# Side-chain swaps in a minibinder against a Psychrobacter tetratricopeptide repeat protein

The target is a tetratricopeptide repeat protein from Psychrobacter, or possibly one domain of it.

Target sequence: MTVSAIAIQEFEEDDFIECTQQTLEDIRDFNVYEAAAEKGDPSAQSEVAVMYFIGQGVIKDIPTGIKWLEKSANQGDATAQHHLSLMYNRGYGVRQSKMEAKKWFGKACDNGSQSACDEYRKLNQK

The site is mostly helical. Its nonpolar and aromatic residues, among them V50, M51, F53, I54, L86, M87 and loop residue Y92, are accompanied by polar ones such as D26, D29, E47, T79, H83, R90, S113, S115 and E119.

The binder is a 63-residue helical miniprotein that starts without a reliably modelled placement on the target.

Starting sequence: MKTKEELIDEYFFLLRKLYRLARKAGYKPTIAALENYPFEDEESIKKVKKLIKEVLEKIKAVQ

In silico complex, binder last:
């Protein structure tokens, strides 16, 4: 009997209990961050956006997540600016636009995201 | 081979996993702090950080 077979067999019971506990914590976390995001906290807005992207504590909703991400990015949050640039660069939830991606990569770079600086440099070499 | 959308979904999923592991270990990071936070004492955290780097490289490679 392999470790994989045993893990699969026991997976359902223990993982179901853990998943239920994680779901309750996820809902509580979402409510906390959503309240702060409604008050205009750019860090909380970025957190809520990611929660919508992956369906953590809330039903997955890419358009809503992008709305929150844009609010955070417009307030200068470097993480939101970096994530928004990735989305425009790859057309994830928005129409792909290298021009918008370059704009947001540049802003995120200016605000301290080194990975955004690397991407901004690559887009300028074209 | 994974699509661009699947790779970005994986990136955000791993970022969420890293956040949960950091919280479980007693840290209270923001998502903004996760990639640069030195959690290197935790083996599970090191694994997830490595996977995030690998996914970002794959995203860069896809046109």
């Amino acid at each position: 009997m392999t470790v994989s077979a045993i893990a699969i067999q026991e997976f359902e019971e223990d993982d179901f209990i853990e998943c239920t506990q994680q779901t309750l914590e996820d809902i509580r976390d979402f409510n906390v961050y959503e309240a702060a995001a409604e008050k205009g906290d750019p860090s909380a807005q970025s957190e809520v956006a990611v929660m919508y992207f992956i369906g953590q504590g809330v039903i997955k909703d890419i358009p809503t997540g992008i709305k929150w991400l844009e609010k955070s990015a417009n307030q200068g949050d470097a993480t939101a600016q970096h994530h928004l640039s990735l989305m425009y660069n790859r057309g994830y939830g928005v129409r792909q636009s290298k021009m918008e991606a370059k704009k947001w990569f540049g802003k995120a770079c200016d605000n301290g995201s080194q990975s955004a600086c690397d991407e901004y440099r690559k887009l300028n070499q074209k | 081979m994974k699509t661009k959308e699947e790779l970005i979904d994986e990136y955000f999923f791993l970022l969420r996993k890293l956040y949960r592991l950091a919280r479980k270990a007693g840290y209270k990071p923001t998502i903004a702090a996760l990639e640069n936070y030195p959690f290197e004492d935790e083996e599970s955290i090191k694994k997830v950080k490595k996977l995030i780097k690998e996914v970002l490289e794959k995203i860069k490679a896809v046109q």

Every structure and binding outcome here comes from computation, not experiment. Each step swaps binder residues in the working design, the best sequence up to that point.

## Step 1: D9A and F12L

Against the target, D9A with F12L makes for a worse predicted binder. The swaps remove a charge and an aromatic ring from helix 1. Neither sequence docks convincingly, so contacts cannot explain the decline, and the starting design stays.

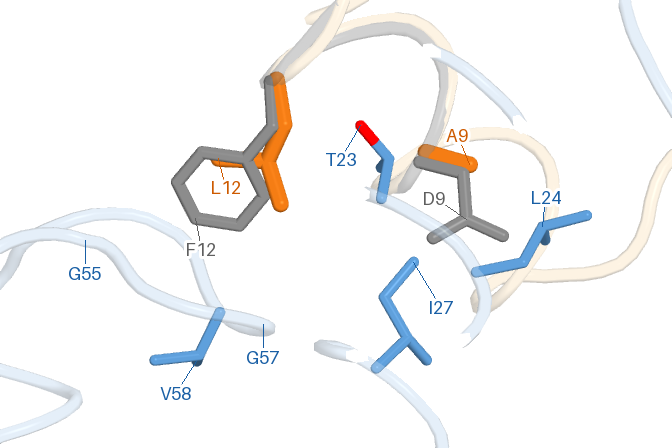
D9A and F12L near target T23, L24, I27 and V58, with the old binder laid onto the new pose, old side chains gray, new ones orange and target residues blue. Here and below, any dashes link polar atoms that lie close in one sampled model; the text counts only contacts that most of the models share.

## Step 2: L15K

According to the prediction, the L15K variant binds about as well as the working design. The lysine, on helix 1, only grazes target V50 and H83, and the leucine has no dependable placement to compare it with. L15 stays.

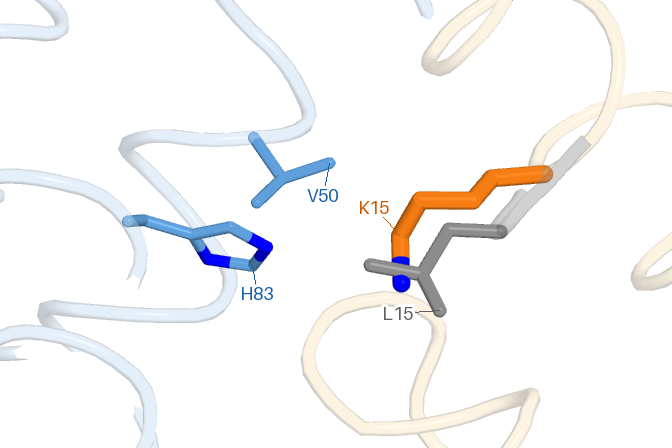
L15K beside target V50 and H83.

## Step 3: Y11R

Swapped into the working design, Y11R impairs predicted binding. A flexible cation replaces an aromatic ring on helix 1, but the binder's position is uncertain both before and after, leaving the cause open. Y11 stays.

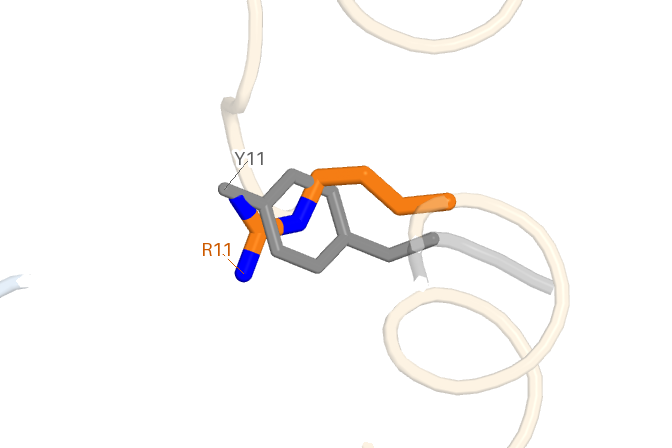
Y11R, with the old binder laid onto the new pose and no target residue near enough to draw.

## Step 4: I8F

After I8F, the binder is predicted to hold the target far more tightly than the working design does. It now takes up a definite position, with F8 on helix 1 nestled against target L86, M87, R90 and Y92. A broad, flat ring probably covers these nonpolar surfaces, including the arginine's hydrocarbon stem, better than branched isoleucine can. I8F enters the working design.

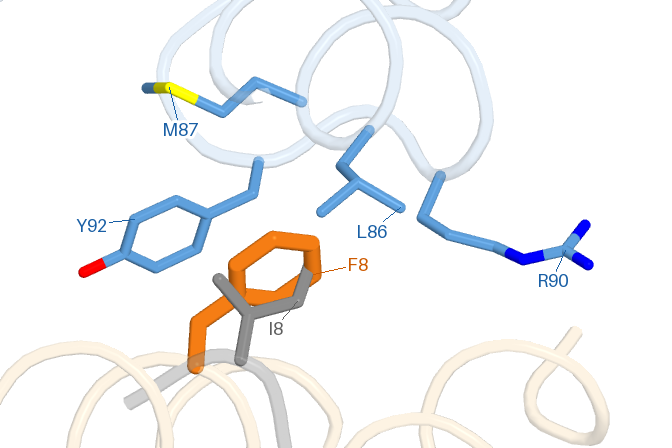
I8F among target L86, M87, R90 and Y92.

## Step 5: E35K

As a result of E35K, predicted affinity decreases. E35, on helix 2, hydrogen-bonds to target S113 and S115 and to the backbone of Q114, while lysine finds no lasting partner. A carboxylate can accept hydrogen bonds from hydroxyls and backbone amides, which lysine cannot, and that likely accounts for the loss. E35 stays.

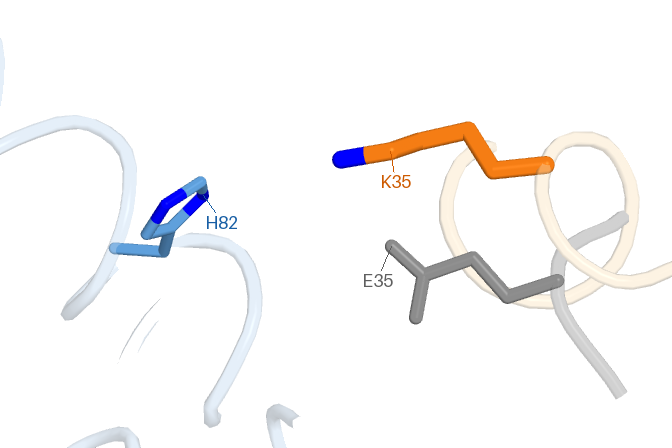
E35K near target H82, with the old binder laid onto the new pose.

## Step 6: I59Q and K60S

Against the target, I59Q with K60S makes for a weaker binder in the model. Both original helix 3 residues make backbone hydrogen bonds to target R90, and binder K60 also forms a salt bridge with target E119. Neither replacement keeps a steady contact. The binder shifts, and F8 leaves target L86 while gaining F53. The swaps' separate shares are unknown, and both are dropped.

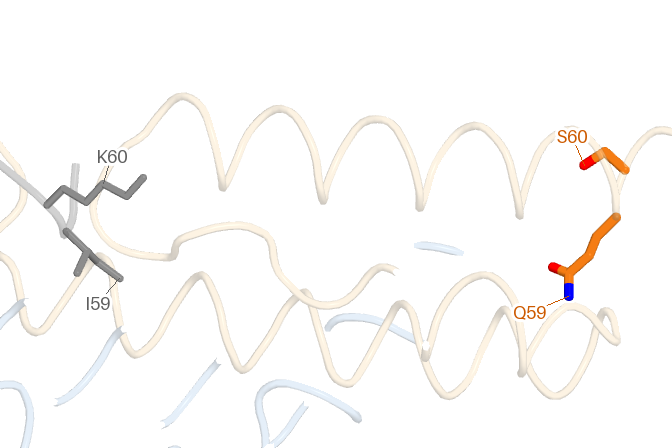
I59Q and K60S, with the old binder laid onto the new pose and no target residue within drawing range.

## Step 7: N36I

The N36I variant is predicted to bind worse than the working design. This loop position has no regular contact with the target as either residue. Elsewhere, binder R16 loses its salt bridge to target E47 and its contact with M51, so the effect may be indirect, perhaps through the loop's shape. N36 stays.

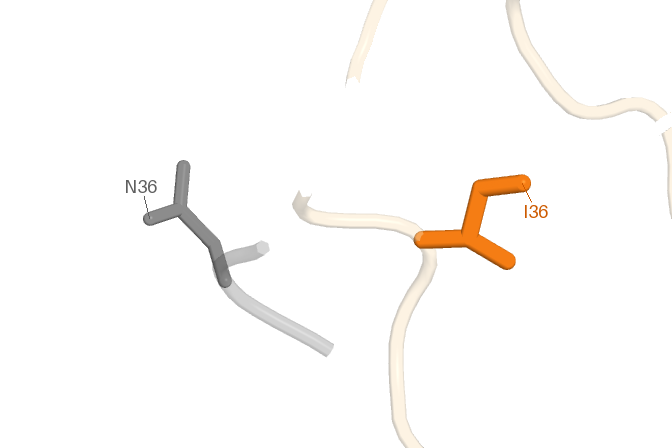
N36I, with the old binder laid onto the new pose and no target residue close by.

## Step 8: F12M

Introduced into the working design, F12M severely impairs modelled binding. F12, on helix 1, lies against target V50, F53, H83 and Y92, and with methionine the binder no longer docks reliably. Methionine is also hydrophobic, so the patch seems to need the breadth and rigidity of a ring. F12 stays.

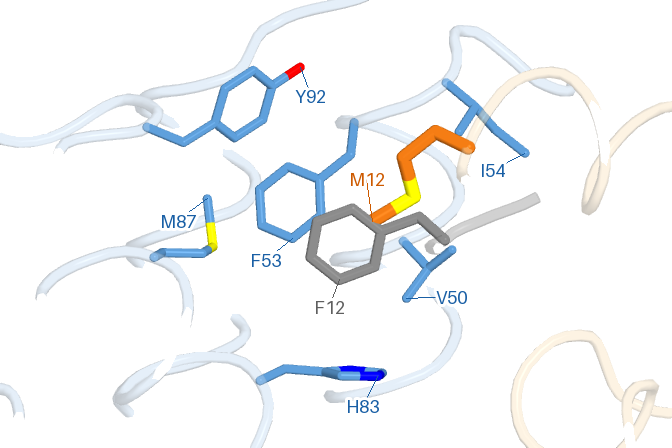
F12M among target V50, F53, I54, H83, M87 and Y92.

## Step 9: E35A

After E35A, the binder is expected to hold on more loosely than the working design does. Alanine gives up the hydrogen bonds to target S113, Q114 and S115, the binder shifts, and its R16 parts from target D29 and E47. Since a small neutral residue loses ground as lysine does, the missing carboxylate is the likely common cause. E35 stays.

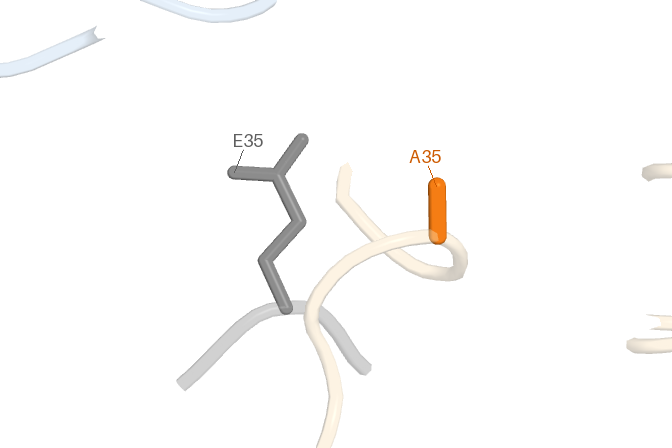
E35A, with the old binder laid onto the new pose and no target residue near enough to show.

## Step 10: R16T

With R16T, computed affinity decreases. R16 reaches from helix 1 to form salt bridges with target D29 and E47, lies along V50 and M51, and hydrogen-bonds to Q56. Threonine retains a hydrogen bond to Q56 and touches I54, but it is short and uncharged. Losing the link to the acidic residues plausibly explains the drop. R16 stays.

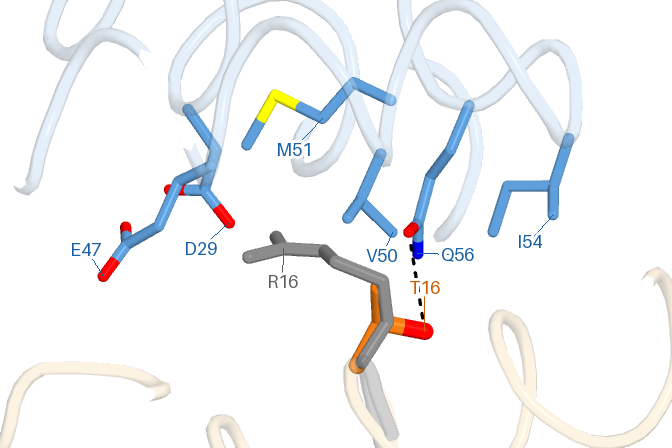
R16T with target D29, E47, V50, M51, I54 and Q56.

## Step 11: N36G and K60E

Against the target, N36G with K60E makes for an essentially unchanged binder in the prediction. Position 36 still has no steady contact. Binder K60 pairs with target E119 but sits near the like charge of K122, and glutamate reverses this, pairing with K122 while sitting near E119. The backbone hydrogen bond to target R90 survives. The trade looks even, although the glycine could mask an effect. Neither swap is kept.

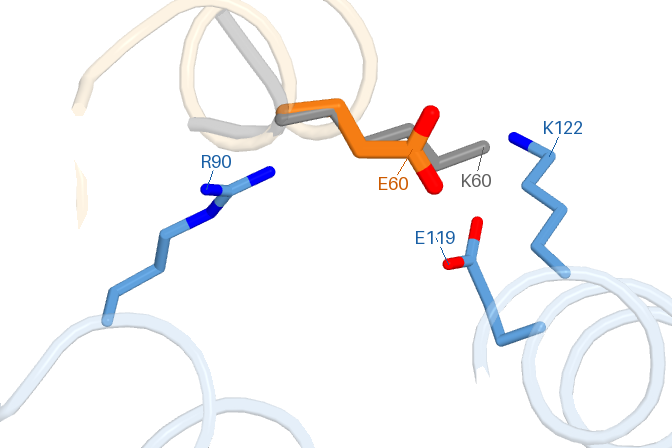
K60E beside target R90, E119 and K122.

## Step 12: F13Y and S44D

According to the prediction, the variant with F13Y and S44D binds better than the working design. On helix 1, F13 just brushes target I54, and tyrosine brushes Q56 as well. Position 44, on helix 3, has no lasting contact either way. Binder K60 is no longer close to target K122, which may ease repulsion, but these small changes do not clearly explain the gain. Both swaps are carried forward.

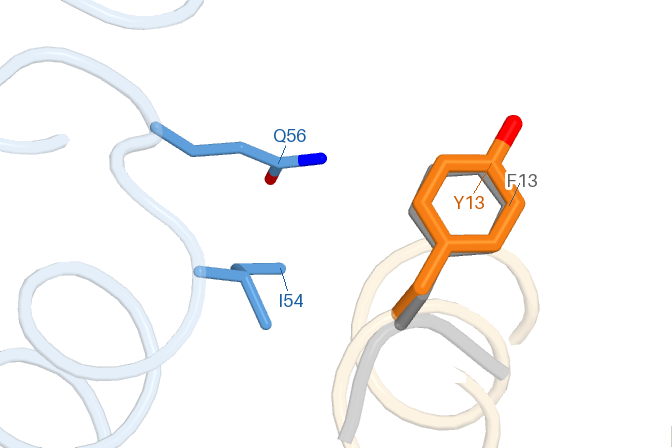
F13Y beside target I54 and Q56.

## Step 13: F8S and K60W

Swapped in together, F8S and K60W greatly impair predicted binding, and the binder loses its defined position. Serine removes the ring that covers target L86, M87, R90 and Y92, while tryptophan adds bulk where binder K60 meets target R90 and E119. Step 4 makes the lost ring the natural suspect, though this pair does not isolate it. Both are dropped.

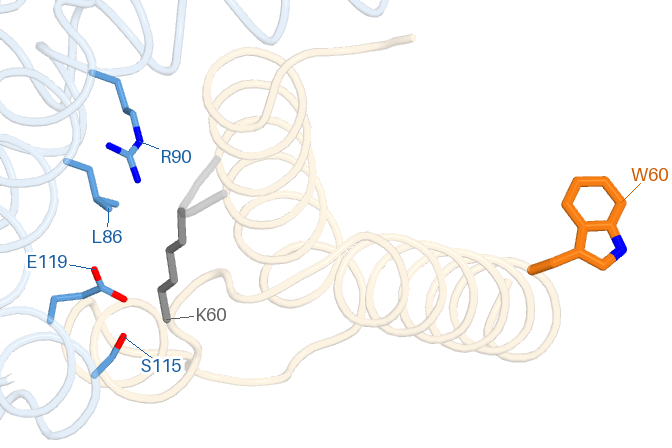
K60W near target L86, R90, S115 and E119, with the variant laid onto the earlier design's pose.

## Step 14: Y19F and V62E

After Y19F and V62E, the modelled hold on the target is far looser, with no trustworthy docking. Y19, on helix 1, has only a glancing contact with target E47. V62, in the binder's tail, rests against target R90 and makes a backbone hydrogen bond to it. One swap removes a hydroxyl and the other puts a charge in place of a nonpolar group, and this step cannot separate them. Neither is kept.

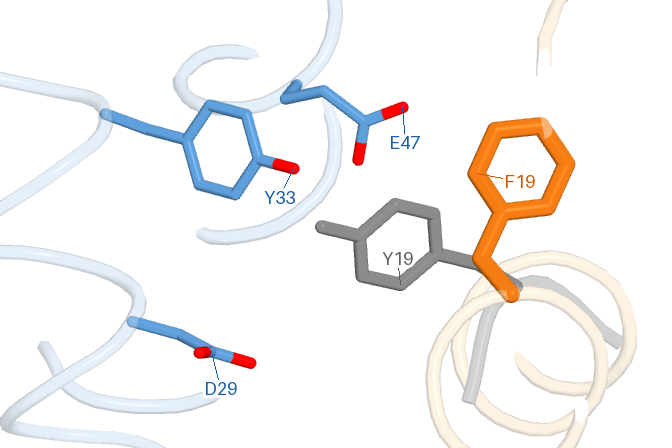
Y19F near target D29, Y33 and E47, with the variant laid onto the earlier design's pose.

## Step 15: Y11F and L56F

As a result of Y11F and L56F, predicted affinity falls sharply and the binder's placement becomes uncertain. Y11 leans on target H83 and hydrogen-bonds to it, while L56 on helix 3 touches target L86. The missing hydroxyl, crowding by the larger residue at 56, or both could be responsible. The working design stands.

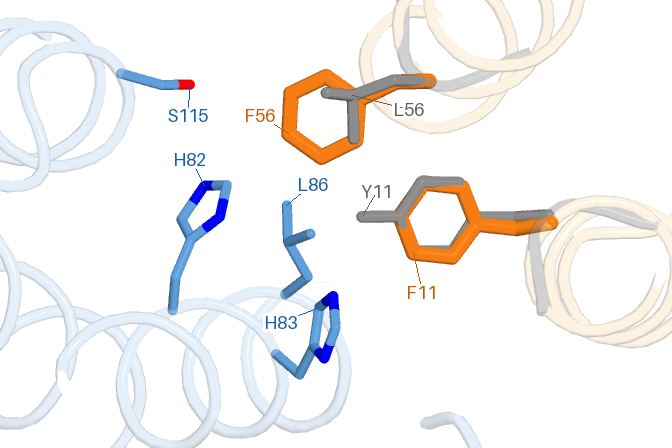
Y11F and L56F near target H82, H83, L86 and S115, with the variant laid onto the earlier design's pose.

## Step 16: Y37Q and E43P

Against the target, Y37Q with E43P makes for a better predicted binder. Neither loop position 37 nor position 43 on helix 3 steadily touches the target, before or after. Elsewhere, binder E5 gains a salt bridge to target K60, F12 reaches target M87, and Y19 hydrogen-bonds to target T79. Binder Y11 loses its hydrogen bond to target H83, which suggests that bond is dispensable.

Proline can stabilize the start of a helix, so the gain may come through the binder's own shape, but neither swap is tested alone. Both join the working design.

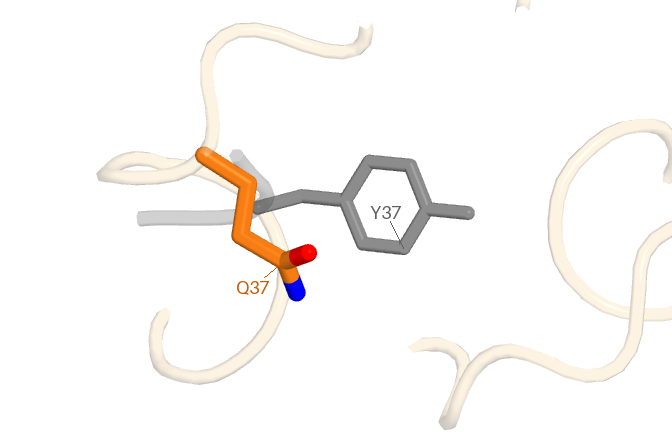
Y37Q, with the old binder laid onto the new pose and no target residue in drawing range.

## Step 17: F8M and Y11W

The variant with F8M and Y11W is predicted to bind far worse than the working design. Methionine keeps only target Y92 from the patch that F8 covers, and tryptophan touches target L86 but loses the contact Y11 makes with H83. Binder E5 also separates from target K60 and Y92. The thinner coverage fits a need for phenylalanine at 8, though tryptophan's bulk may contribute. Both are dropped.

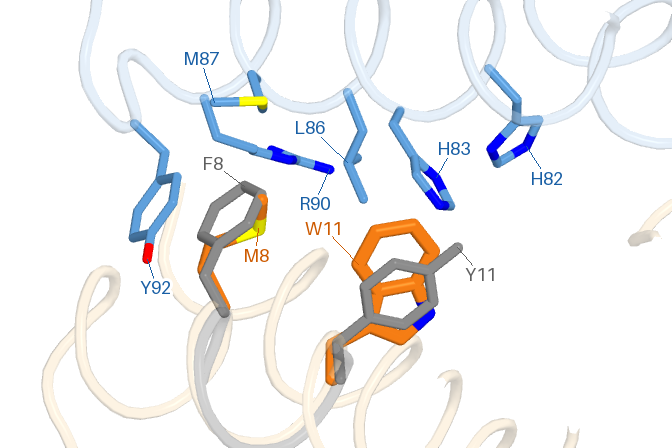
F8M and Y11W with target H82, H83, L86, M87, R90 and Y92.

## Step 18: Y19F

Swapped in alone, Y19F boosts predicted binding. Y19 contacts target E47 and T79 and hydrogen-bonds to the latter, whereas phenylalanine simply rests on T79. The hydroxyl may cost more to strip of water than its hydrogen bond repays. This points toward V62E as the trouble in step 14, although the surrounding sequence has changed since. Y19F is carried forward.

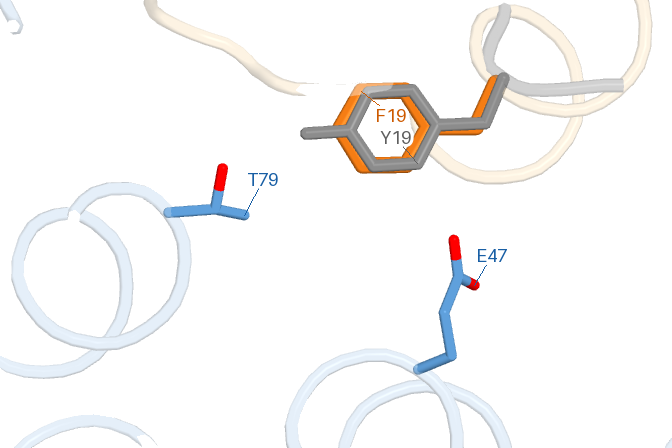
Y19F beside target E47 and T79.

## Step 19: R20K

After R20K, the binder is expected to hold on about as tightly as the working design does. R20, on helix 1, forms a salt bridge with target D26, while lysine only skims D26, D29 and Q56. Keeping a positive charge near these acids may be enough, or this bridge may add little. R20 stays.

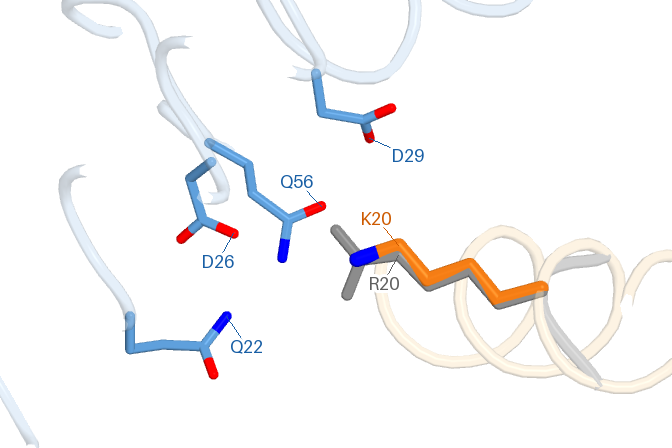
R20K near target Q22, D26, D29 and Q56.

## The final design

The best design overall comes from step 18 and carries I8F, F13Y, Y19F, Y37Q, E43P and S44D. It docks with confidence in the model and is predicted to bind far better than the start.

Final sequence: MKTKEELFDEYFYLLRKLFRLARKAGYKPTIAALENQPFEDEPDIKKVKKLIKEVLEKIKAVQ

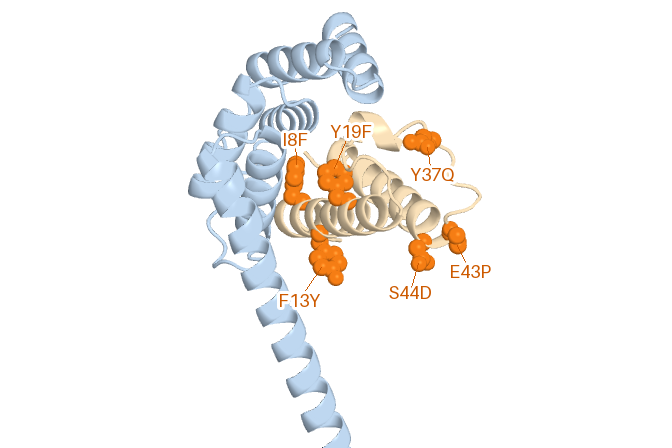
The final complex, with the target pale blue, the binder pale orange and side chains that differ from the start as orange spheres.

## What this target wants from a binder

The predictions favor a first helix with phenylalanines at 8 and 12. F8 covers target L86, M87, R90 and Y92, and F12 covers target V50, F53, H83 and M87. Further along, a ring without a hydroxyl is preferred at 19, against target T79.

Around this core, the predictions favor a long, positive side chain at 16 to bridge target D29 and E47, and glutamate at 35 to accept hydrogen bonds from target S113 to S115. Binder E5 and D9 pair with target K60, and binder K4, I59 and K60 contact target R90, though none of these is tested alone. Lysine appears tolerable at 20, as does either charge at 60, between target E119 and K122.

The single swaps to avoid in the docked binder are methionine at 12, threonine at 16, lysine or alanine at 35, and isoleucine at 36. Evidence from paired swaps also argues, less firmly, against removing the ring at 8, replacing Y11, enlarging L56, changing I59 and K60 together, or putting an acid at 62. Positions away from the target deserve attention too, since swaps there accompany both gains and losses in predicted binding.